A binder for this bacterial glutaredoxin had to cover a chemically mixed surface. A histidine-bearing loop led into a helix on which proline, tyrosine and valine lay beside glutamine and several lysines. The problem was to bury the nonpolar groups while leaving the polar and charged ones access to water or a suitable partner.

Target sequence: MKEVKVYSKSHCPYCVKAKQLLKSKNVPFQEIDLTNDSATQDKLVQETGWQTVPMIFIGGKLIGGFDNLNALNQKGELDALLA

Starting minibinder, 91 residues: SEAEDFIEFMKGMSEKDQVDFLDELVEMIDSFLRSDPSLETLREQVDFYSPEMIRALEEHKKKVPPSVRRKIQNLINAIYRLFAAYRRKLQ

The predicted pose of the binder on its target:
Amino acid sequence: MKEVKVYSKSHCPYCVKAKQLLKSKNVPFQEIDLTNDSATQDKLVQETGWQTVPMIFIGGKLIGGFDNLNALNQKGELDALLA
Amino acid sequence: SEAEDFIEFMKGMSEKDQVDFLDELVEMIDSFLRSDPSLETLREQVDFYSPEMIRALEEHKKKVPPSVRRKIQNLINAIYRLFAAYRRKLQ
């Protein structure tokens, strides 16, 4: 199963929704808290162009935020992407 | 709408997962409020936890088991604390 990383902040309802979706699918993930780490966030924005949390990576590939993750799940494509 | 999407997202979870999800949101709001947030960050939260969200939560809690209903009420109460903090910062 591919590795999943979720970059989050402490006051982010969409981050909670993303984590809950992954938990409901029994998908392990690493959470990286950016609340007090602007340097890492700035680097990620520079590398990806994605400016908001959550930032979700599967197998090192940026999926996007909660809406992108949810769309994959609703289309039945998330399990295949994780394989 | 955001409120409709939120309710549909919850309905896709088991009862236990809904309880855990709602508890996490309440703790997130309370932790956020304890940090004495700026007006700008409060406004972002009030945009997500809108009066429309309150109405949707009030309606949905009538249709759920008591365990989930209690947690929805806790979230509604936390959102009102958020609104109060926002109004206080506007002064």

All structures were computed, and every effect on binding was a prediction drawn from them, not a measurement. Each mutant was built from and compared with the template, meaning the best design up to that point.

## Mutant 1: position 2

Glu2→Met replaced a residue in the binder's first helix that lay against target Tyr14, hydrogen-bonded to it and formed a salt bridge with target Lys17. This variant was predicted to be a weaker binder than the template. Methionine only grazed Tyr14, and the loss of the carboxylate's polar interactions probably explained the decline.

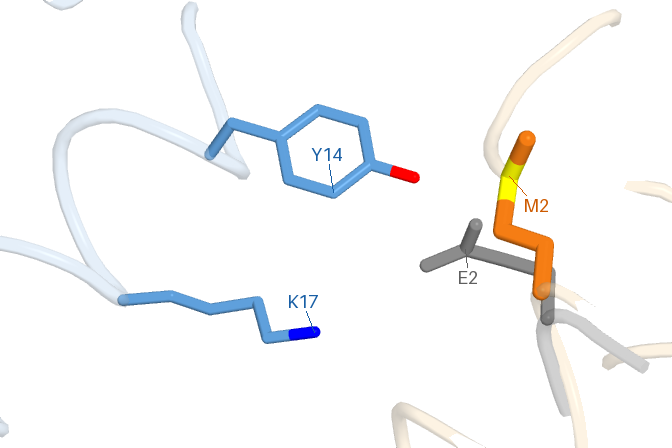
Glu2→Met beside target Tyr14 and Lys17, with the old side chain gray, the new one orange and target residues blue. Here and below, any dashes link polar atoms that lie close in one sampled model; the text goes by what most predictions agree on, which may be fewer bonds.

## Mutant 2: position 59

Glu59→Lys reversed a charge in the fourth helix, at a position with no lasting target contact. With this substitution, the binder was expected to bind about as before. Lysine found no partner either, suggesting that the site was too remote for its charge to matter.

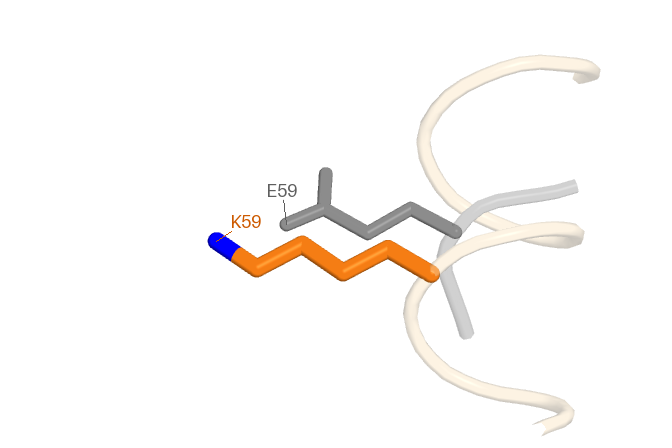
Glu59→Lys, with no target residue near enough to be drawn.

## Mutant 3: position 32

Phe32→Thr removed a second-helix ring that rested on target His11. The substitution greatly strengthened predicted binding, and this mutant became the template.

Threonine scarcely reached His11, but binder Thr41 now packed against that histidine and binder Glu44 hydrogen-bonded to it. Binder Leu25 gained contact with target Pro13, while binder Glu2 and Tyr49 lost their packing on target Tyr14 and Pro13, respectively. The bulky ring may have kept the target loop from settling against the third helix, a reminder that a residue in contact can still be an obstacle.

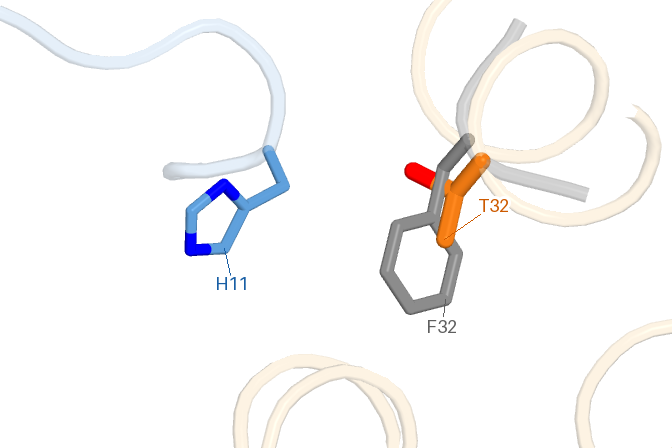
Phe32→Thr beside target His11.

## Mutant 4: position 6

Phe6→Met altered a first-helix residue that had no consistent contact with the target. The variant was essentially no different from the template in computed binding and was not retained. Methionine brushed target Lys17, apparently too lightly to contribute.

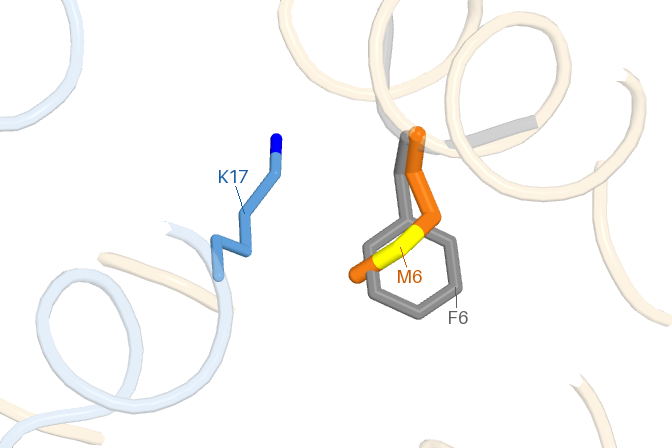
Phe6→Met beside target Lys17.

## Mutant 5: position 9

Phe9→Trp enlarged a first-helix ring seated among target Lys17, Gln20, Leu21 and Phe66. The binder was now predicted to bind less readily. Tryptophan touched the same residues, so the contacts alone did not explain the loss. Its larger indole may have fitted the space less comfortably.

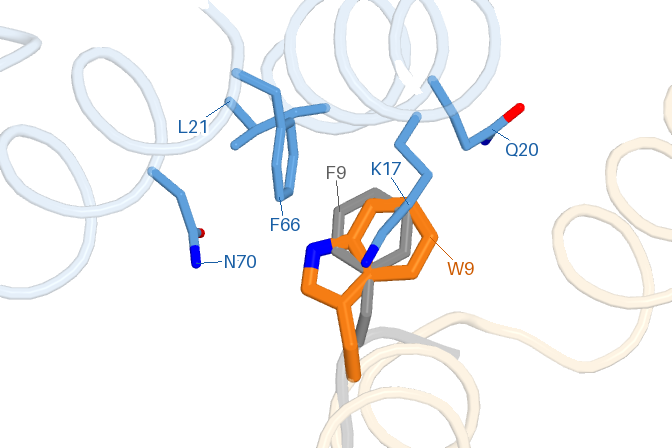
Phe9→Trp among target Lys17, Gln20, Leu21, Phe66 and Asn70.

## Mutant 6: positions 6, 21 and 24

In Phe6→Tyr/Phe21→Ile/Glu24→Phe, the first position had no regular target partner. On the second helix, Phe21 had covered target Val16, Lys17 and Gln20, and Glu24 had touched Val16 and paired with target Lys19. Together the substitutions greatly weakened predicted binding, and no reliable bound arrangement emerged. Losing both a broad ring and a salt bridge was a plausible cause, although the effects could not be separated.

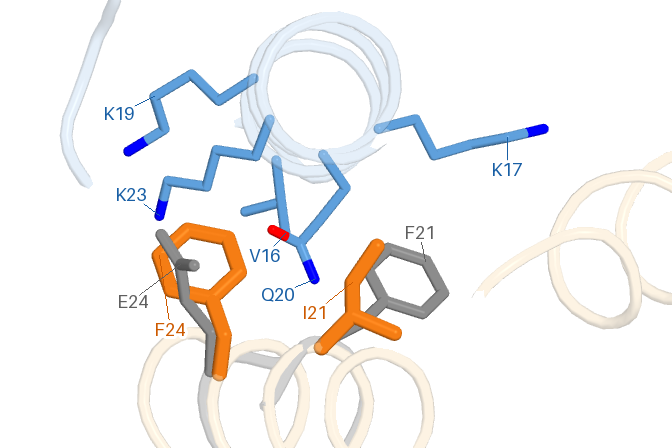
Phe21→Ile/Glu24→Phe laid onto the template's pose, near target Val16, Lys17, Lys19, Gln20 and Lys23.

## Mutant 7: positions 9, 17 and 45

Phe9→Tyr/Asp17→Thr/Gln45→Leu spanned three helices. Phe9 had occupied the pocket by target Leu21 and Phe66, Asp17 had skimmed target Gln20 and Ser24, and Gln45 had touched target Pro13 while hydrogen-bonding to the backbone of target His11. The variant was modelled as a far weaker binder than the template, and its placement was uncertain. A hydroxyl in a largely nonpolar pocket or the loss of a hydrogen-bonding amide could each have contributed.

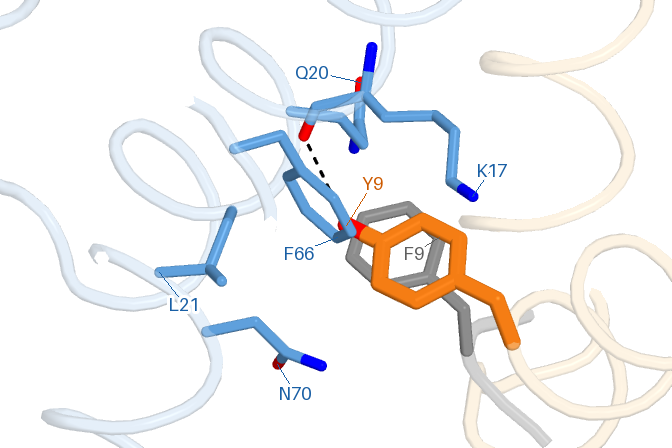
Phe9→Tyr with target Lys17, Gln20, Leu21, Phe66 and Asn70.

## Mutant 8: position 9

Phe9→Leu put a smaller, aliphatic side chain in place of the ring that met target Lys17, Gln20, Leu21 and Phe66. The binder was now expected to bind far less readily and could not be positioned with confidence. Hydrophobicity alone therefore seemed insufficient here. Taken with the tryptophan result, this pointed to a preference for phenylalanine's size and shape.

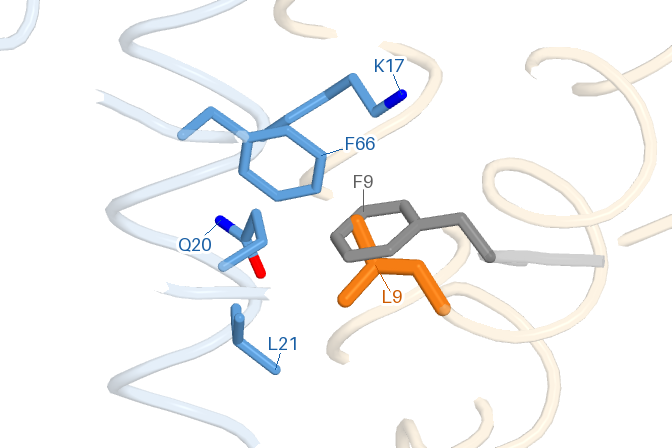
Phe9→Leu with target Lys17, Gln20, Leu21 and Phe66.

## Mutant 9: positions 21, 28 and 49

Phe21→Glu/Met28→Thr/Tyr49→Asn made three side chains smaller and more polar. Phe21 had lain over target Val16, Lys17 and Gln20, Met28 had stretched along target Ser10 through Pro13 and onto Val16, and the loop residue Tyr49 had just reached Pro13. The combination sharply weakened computed binding and left no dependable model of the complex. Loss of nonpolar surface was the likely reason, though no single substitution could be blamed.

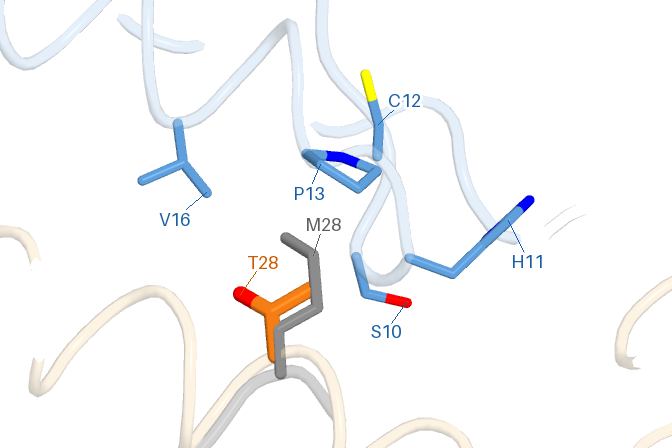
Met28→Thr laid onto the template's pose, near target Ser10, His11, Cys12, Pro13 and Val16.

## Mutant 10: position 24

Glu24→Met removed the charge from a residue that packed against target Val16 and formed a salt bridge with target Lys19. This variant was a weaker predicted binder than the template. Methionine kept the Val16 contact but lost the salt bridge, and binder Leu25 slipped from target Pro13. Packing apparently could not replace charge pairing along this lysine-rich edge.

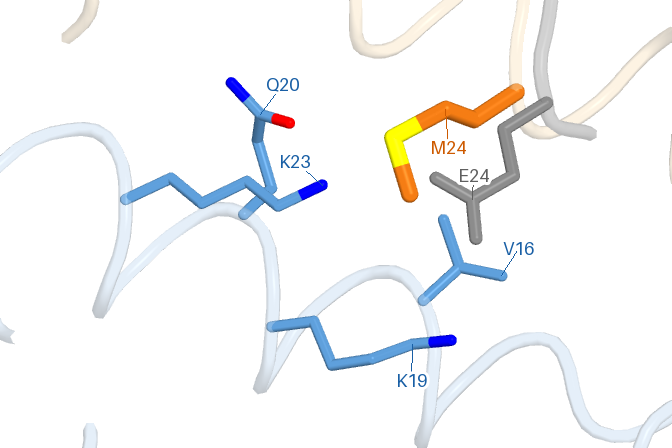
Glu24→Met beside target Val16, Lys19, Gln20 and Lys23.

## Mutant 11: positions 9, 25 and 48

Phe9→Ile/Leu25→Ala/Phe48→Val trimmed three hydrophobic residues. Phe9 had filled its pocket by target Phe66, Leu25 had touched target Pro13 and Val16, and Phe48, on the third helix, had covered target Pro13, Tyr14 and Lys17. The binder was now predicted to bind much less readily, with no well-defined bound orientation. The shorter side chains, though still nonpolar, probably could not fill the interface.

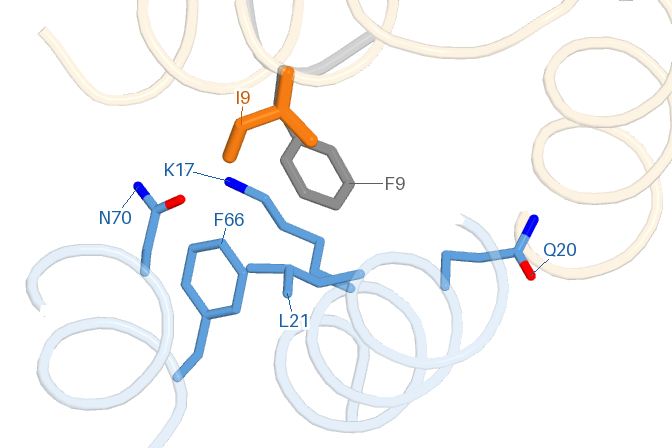
Phe9→Ile laid onto the template's pose, near target Lys17, Gln20, Leu21, Phe66 and Asn70.

## Mutant 12: positions 6, 9 and 21

Phe6→Tyr/Phe9→Glu/Phe21→Gln changed the uncontacted Phe6 along with the rings that shared target Lys17 and Gln20. These substitutions severely weakened modelled binding, and the binder had no trustworthy placement. Burying glutamate near target Leu21 and Phe66 would carry a desolvation cost, which may have compounded the loss of aromatic packing.

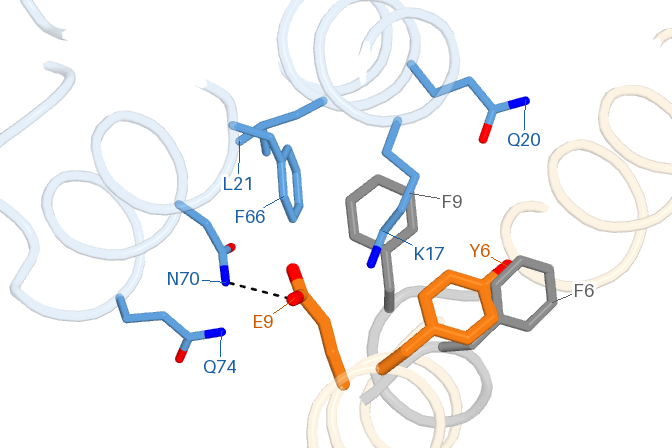
Phe6→Tyr/Phe9→Glu with target Lys17, Gln20, Leu21, Phe66, Asn70 and Gln74.

## Mutant 13: positions 24, 32 and 45

Glu24→Leu/Thr32→Gln/Gln45→Leu replaced the salt-bridge partner of target Lys19, the small residue beside target His11 and the amide bonded to that histidine's backbone. The variant was computed to be a far weaker binder than the template.

Gln32 packed against His11 and hydrogen-bonded to target Ser10, but neither leucine could keep its predecessor's polar interaction. Binder Phe9, Leu25 and Phe48 also lost some packing. The new hydrogen bond seemed not to offset these losses, and renewed bulk at position 32 may have added to them.

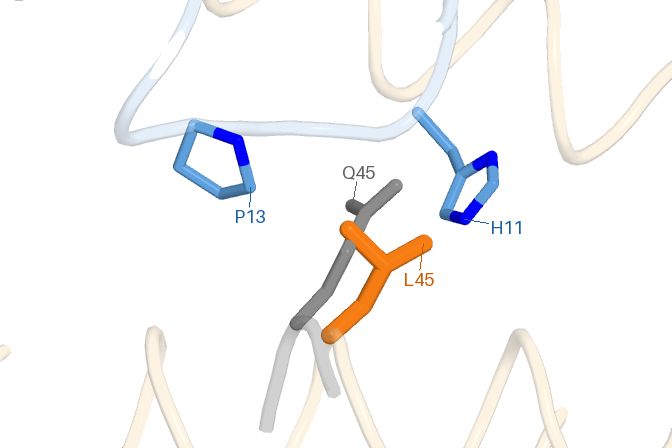
Gln45→Leu beside target His11 and Pro13.

## Mutant 14: positions 6, 13 and 41

In Phe6→Met/Met13→Leu/Thr41→Ile, Phe6 had lacked a steady partner, the loop residue Met13 had rested on target Gln20, and Thr41 had met target His11 from the third helix. The binder was now expected to bind more readily, and all three substitutions passed into the template.

Leu13 and Ile41 kept the same partners, and Met6 grazed target Lys17. Binder Glu2 and Thr32 gained packing on target Tyr14 and His11, respectively, while binder Leu25 and Met28 lost some. Because Phe6→Met alone had been neutral, a better nonpolar fit at position 13 or 41 was the likelier explanation, but neither was tested separately.

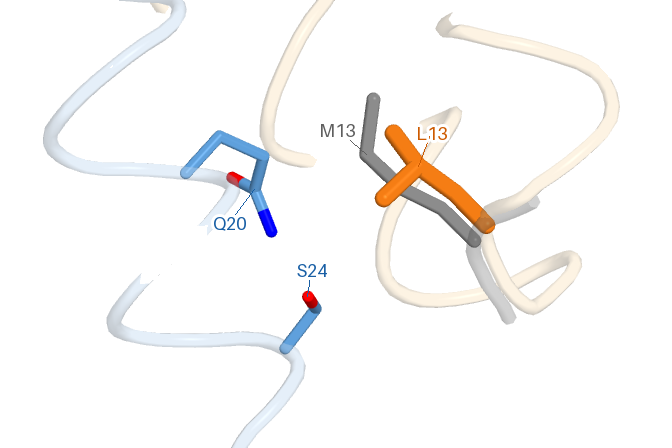
Met13→Leu beside target Gln20 and Ser24.

## Mutant 15: positions 13, 24 and 45

Leu13→Gln/Glu24→Asp/Gln45→Asn made the neighbor of target Gln20 polar and shortened two other side chains. Glu24 had reached target Val16, Lys19 and Lys23, and Gln45 had bonded to the backbone of target His11. The set greatly weakened predicted binding.

Gln13 added a hydrogen bond to Gln20, but Asp24 held only Lys23, and Asn45 touched His11 without the backbone bond. Binder Glu2 and Phe48 lost contact with target Tyr14, while binder Met6 settled on target Pro13 and Lys17. Keeping a functional group was perhaps not enough when its reach was a methylene shorter.

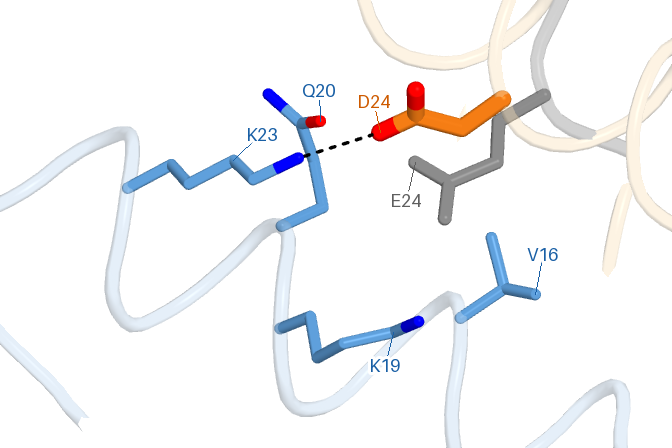
Glu24→Asp beside target Val16, Lys19, Gln20 and Lys23.

## Mutant 16: position 49

Tyr49→Phe removed the hydroxyl from a loop residue lying against target Pro13. This variant was predicted to be a stronger binder than the template and replaced it. The ring stayed on Pro13, binder Glu44 hydrogen-bonded to target His11 and binder Phe48 packed against target Lys17, although binder Thr32 eased away from His11. Without a hydroxyl to solvate, the ring may have allowed its neighbors to sit more snugly.

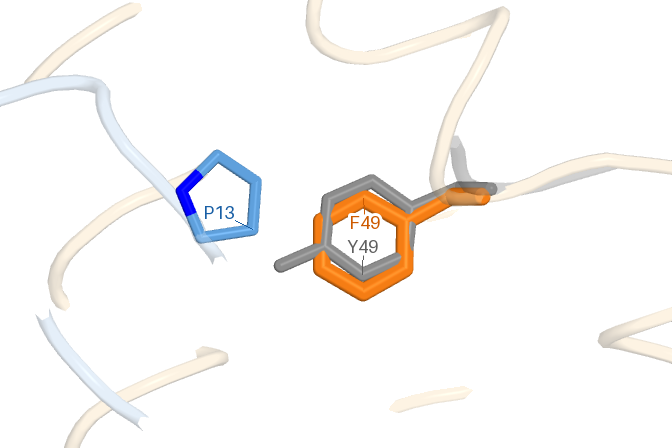
Tyr49→Phe beside target Pro13.

## Mutant 17: position 9

Phe9→Leu recurred in the current template, where the ring still contacted target Lys17, Gln20, Leu21 and Phe66. The binder was now computed to bind less readily. Leucine retained only Lys17, and the bond from binder Glu44 to target His11 disappeared. The pocket again seemed underfilled, though the penalty was milder than in mutant 8, perhaps because the rest of the interface had improved.

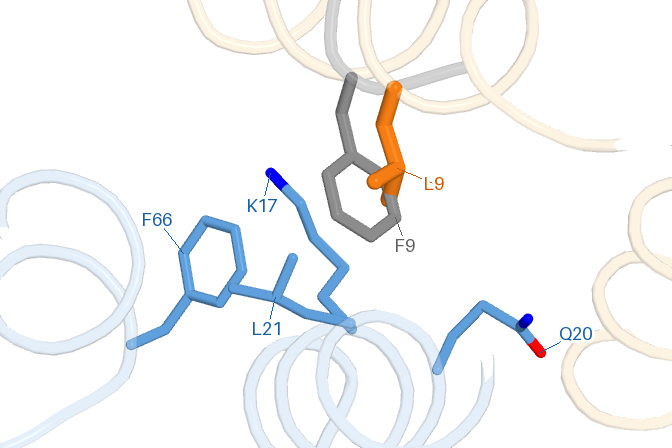
Phe9→Leu among target Lys17, Gln20, Leu21 and Phe66.

## Mutant 18: positions 6, 21 and 45

Met6→Leu/Phe21→Gly/Gln45→Val changed a residue that brushed target Lys17, the ring over target Val16, Lys17 and Gln20, and the backbone partner of target His11. The substitutions weakened modelled binding and were not kept.

Leu6 packed against Lys17, but Gly21 and Val45 made only glancing contact. Binder Met28 and Thr32 gained packing, whereas binder Glu2 and Glu24 lost some, and Glu2 also lost its salt bridge. The missing ring, the missing amide and glycine's poor helix propensity were all possible causes.

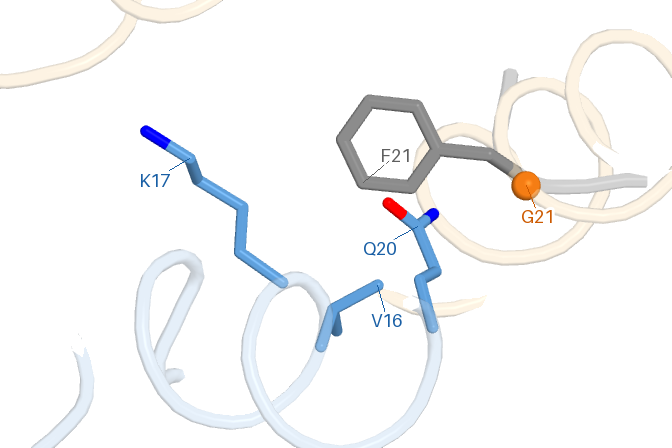
Phe21→Gly beside target Val16, Lys17 and Gln20.

## What the target favored

The best design was mutant 16, which carried Phe6→Met/Met13→Leu/Phe32→Thr/Thr41→Ile/Tyr49→Phe. Its interface was confidently modelled, and its predicted binding was far stronger than that of the starting design.

Final sequence: SEAEDMIEFMKGLSEKDQVDFLDELVEMIDSTLRSDPSLEILREQVDFFSPEMIRALEEHKKKVPPSVRRKIQNLINAIYRLFAAYRRKLQ

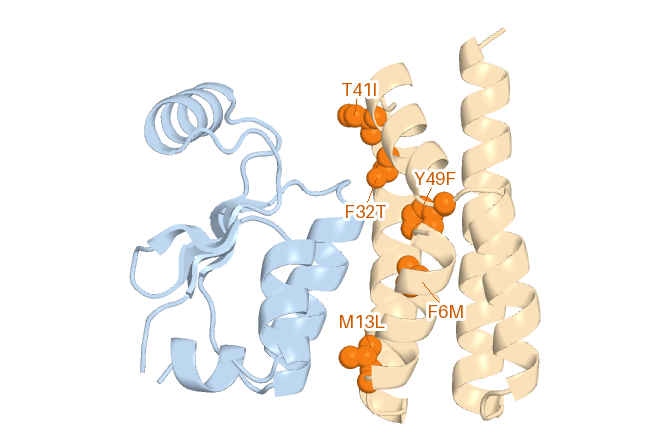
The final complex, with the target pale blue, the binder pale orange and side chains that differ from the start as orange spheres.

The predictions favored a closely fitted nonpolar center. Binder position 9 called for phenylalanine against target Lys17, Gln20, Leu21 and Phe66, and position 49 did better with phenylalanine than tyrosine against target Pro13. Binder Leu13, Phe21, Leu25, Met28 and Phe48 completed this surface, although they were varied only in combinations. Around target His11, the preferred arrangement was a small threonine at binder position 32, with Ile41 packing and Glu44 and Gln45 supplying hydrogen bonds.

At the edges, the models favored glutamates at binder positions 2 and 24, the first meeting target Tyr14 and Lys17 and the second target Lys19 and Lys23. They argued against neutralizing either charge, resizing the ring at position 9 or restoring phenylalanine at position 32. With less certainty about the individual causes, they also disfavored shortening binder Glu24 and Gln45 or making the central hydrophobic residues smaller or polar.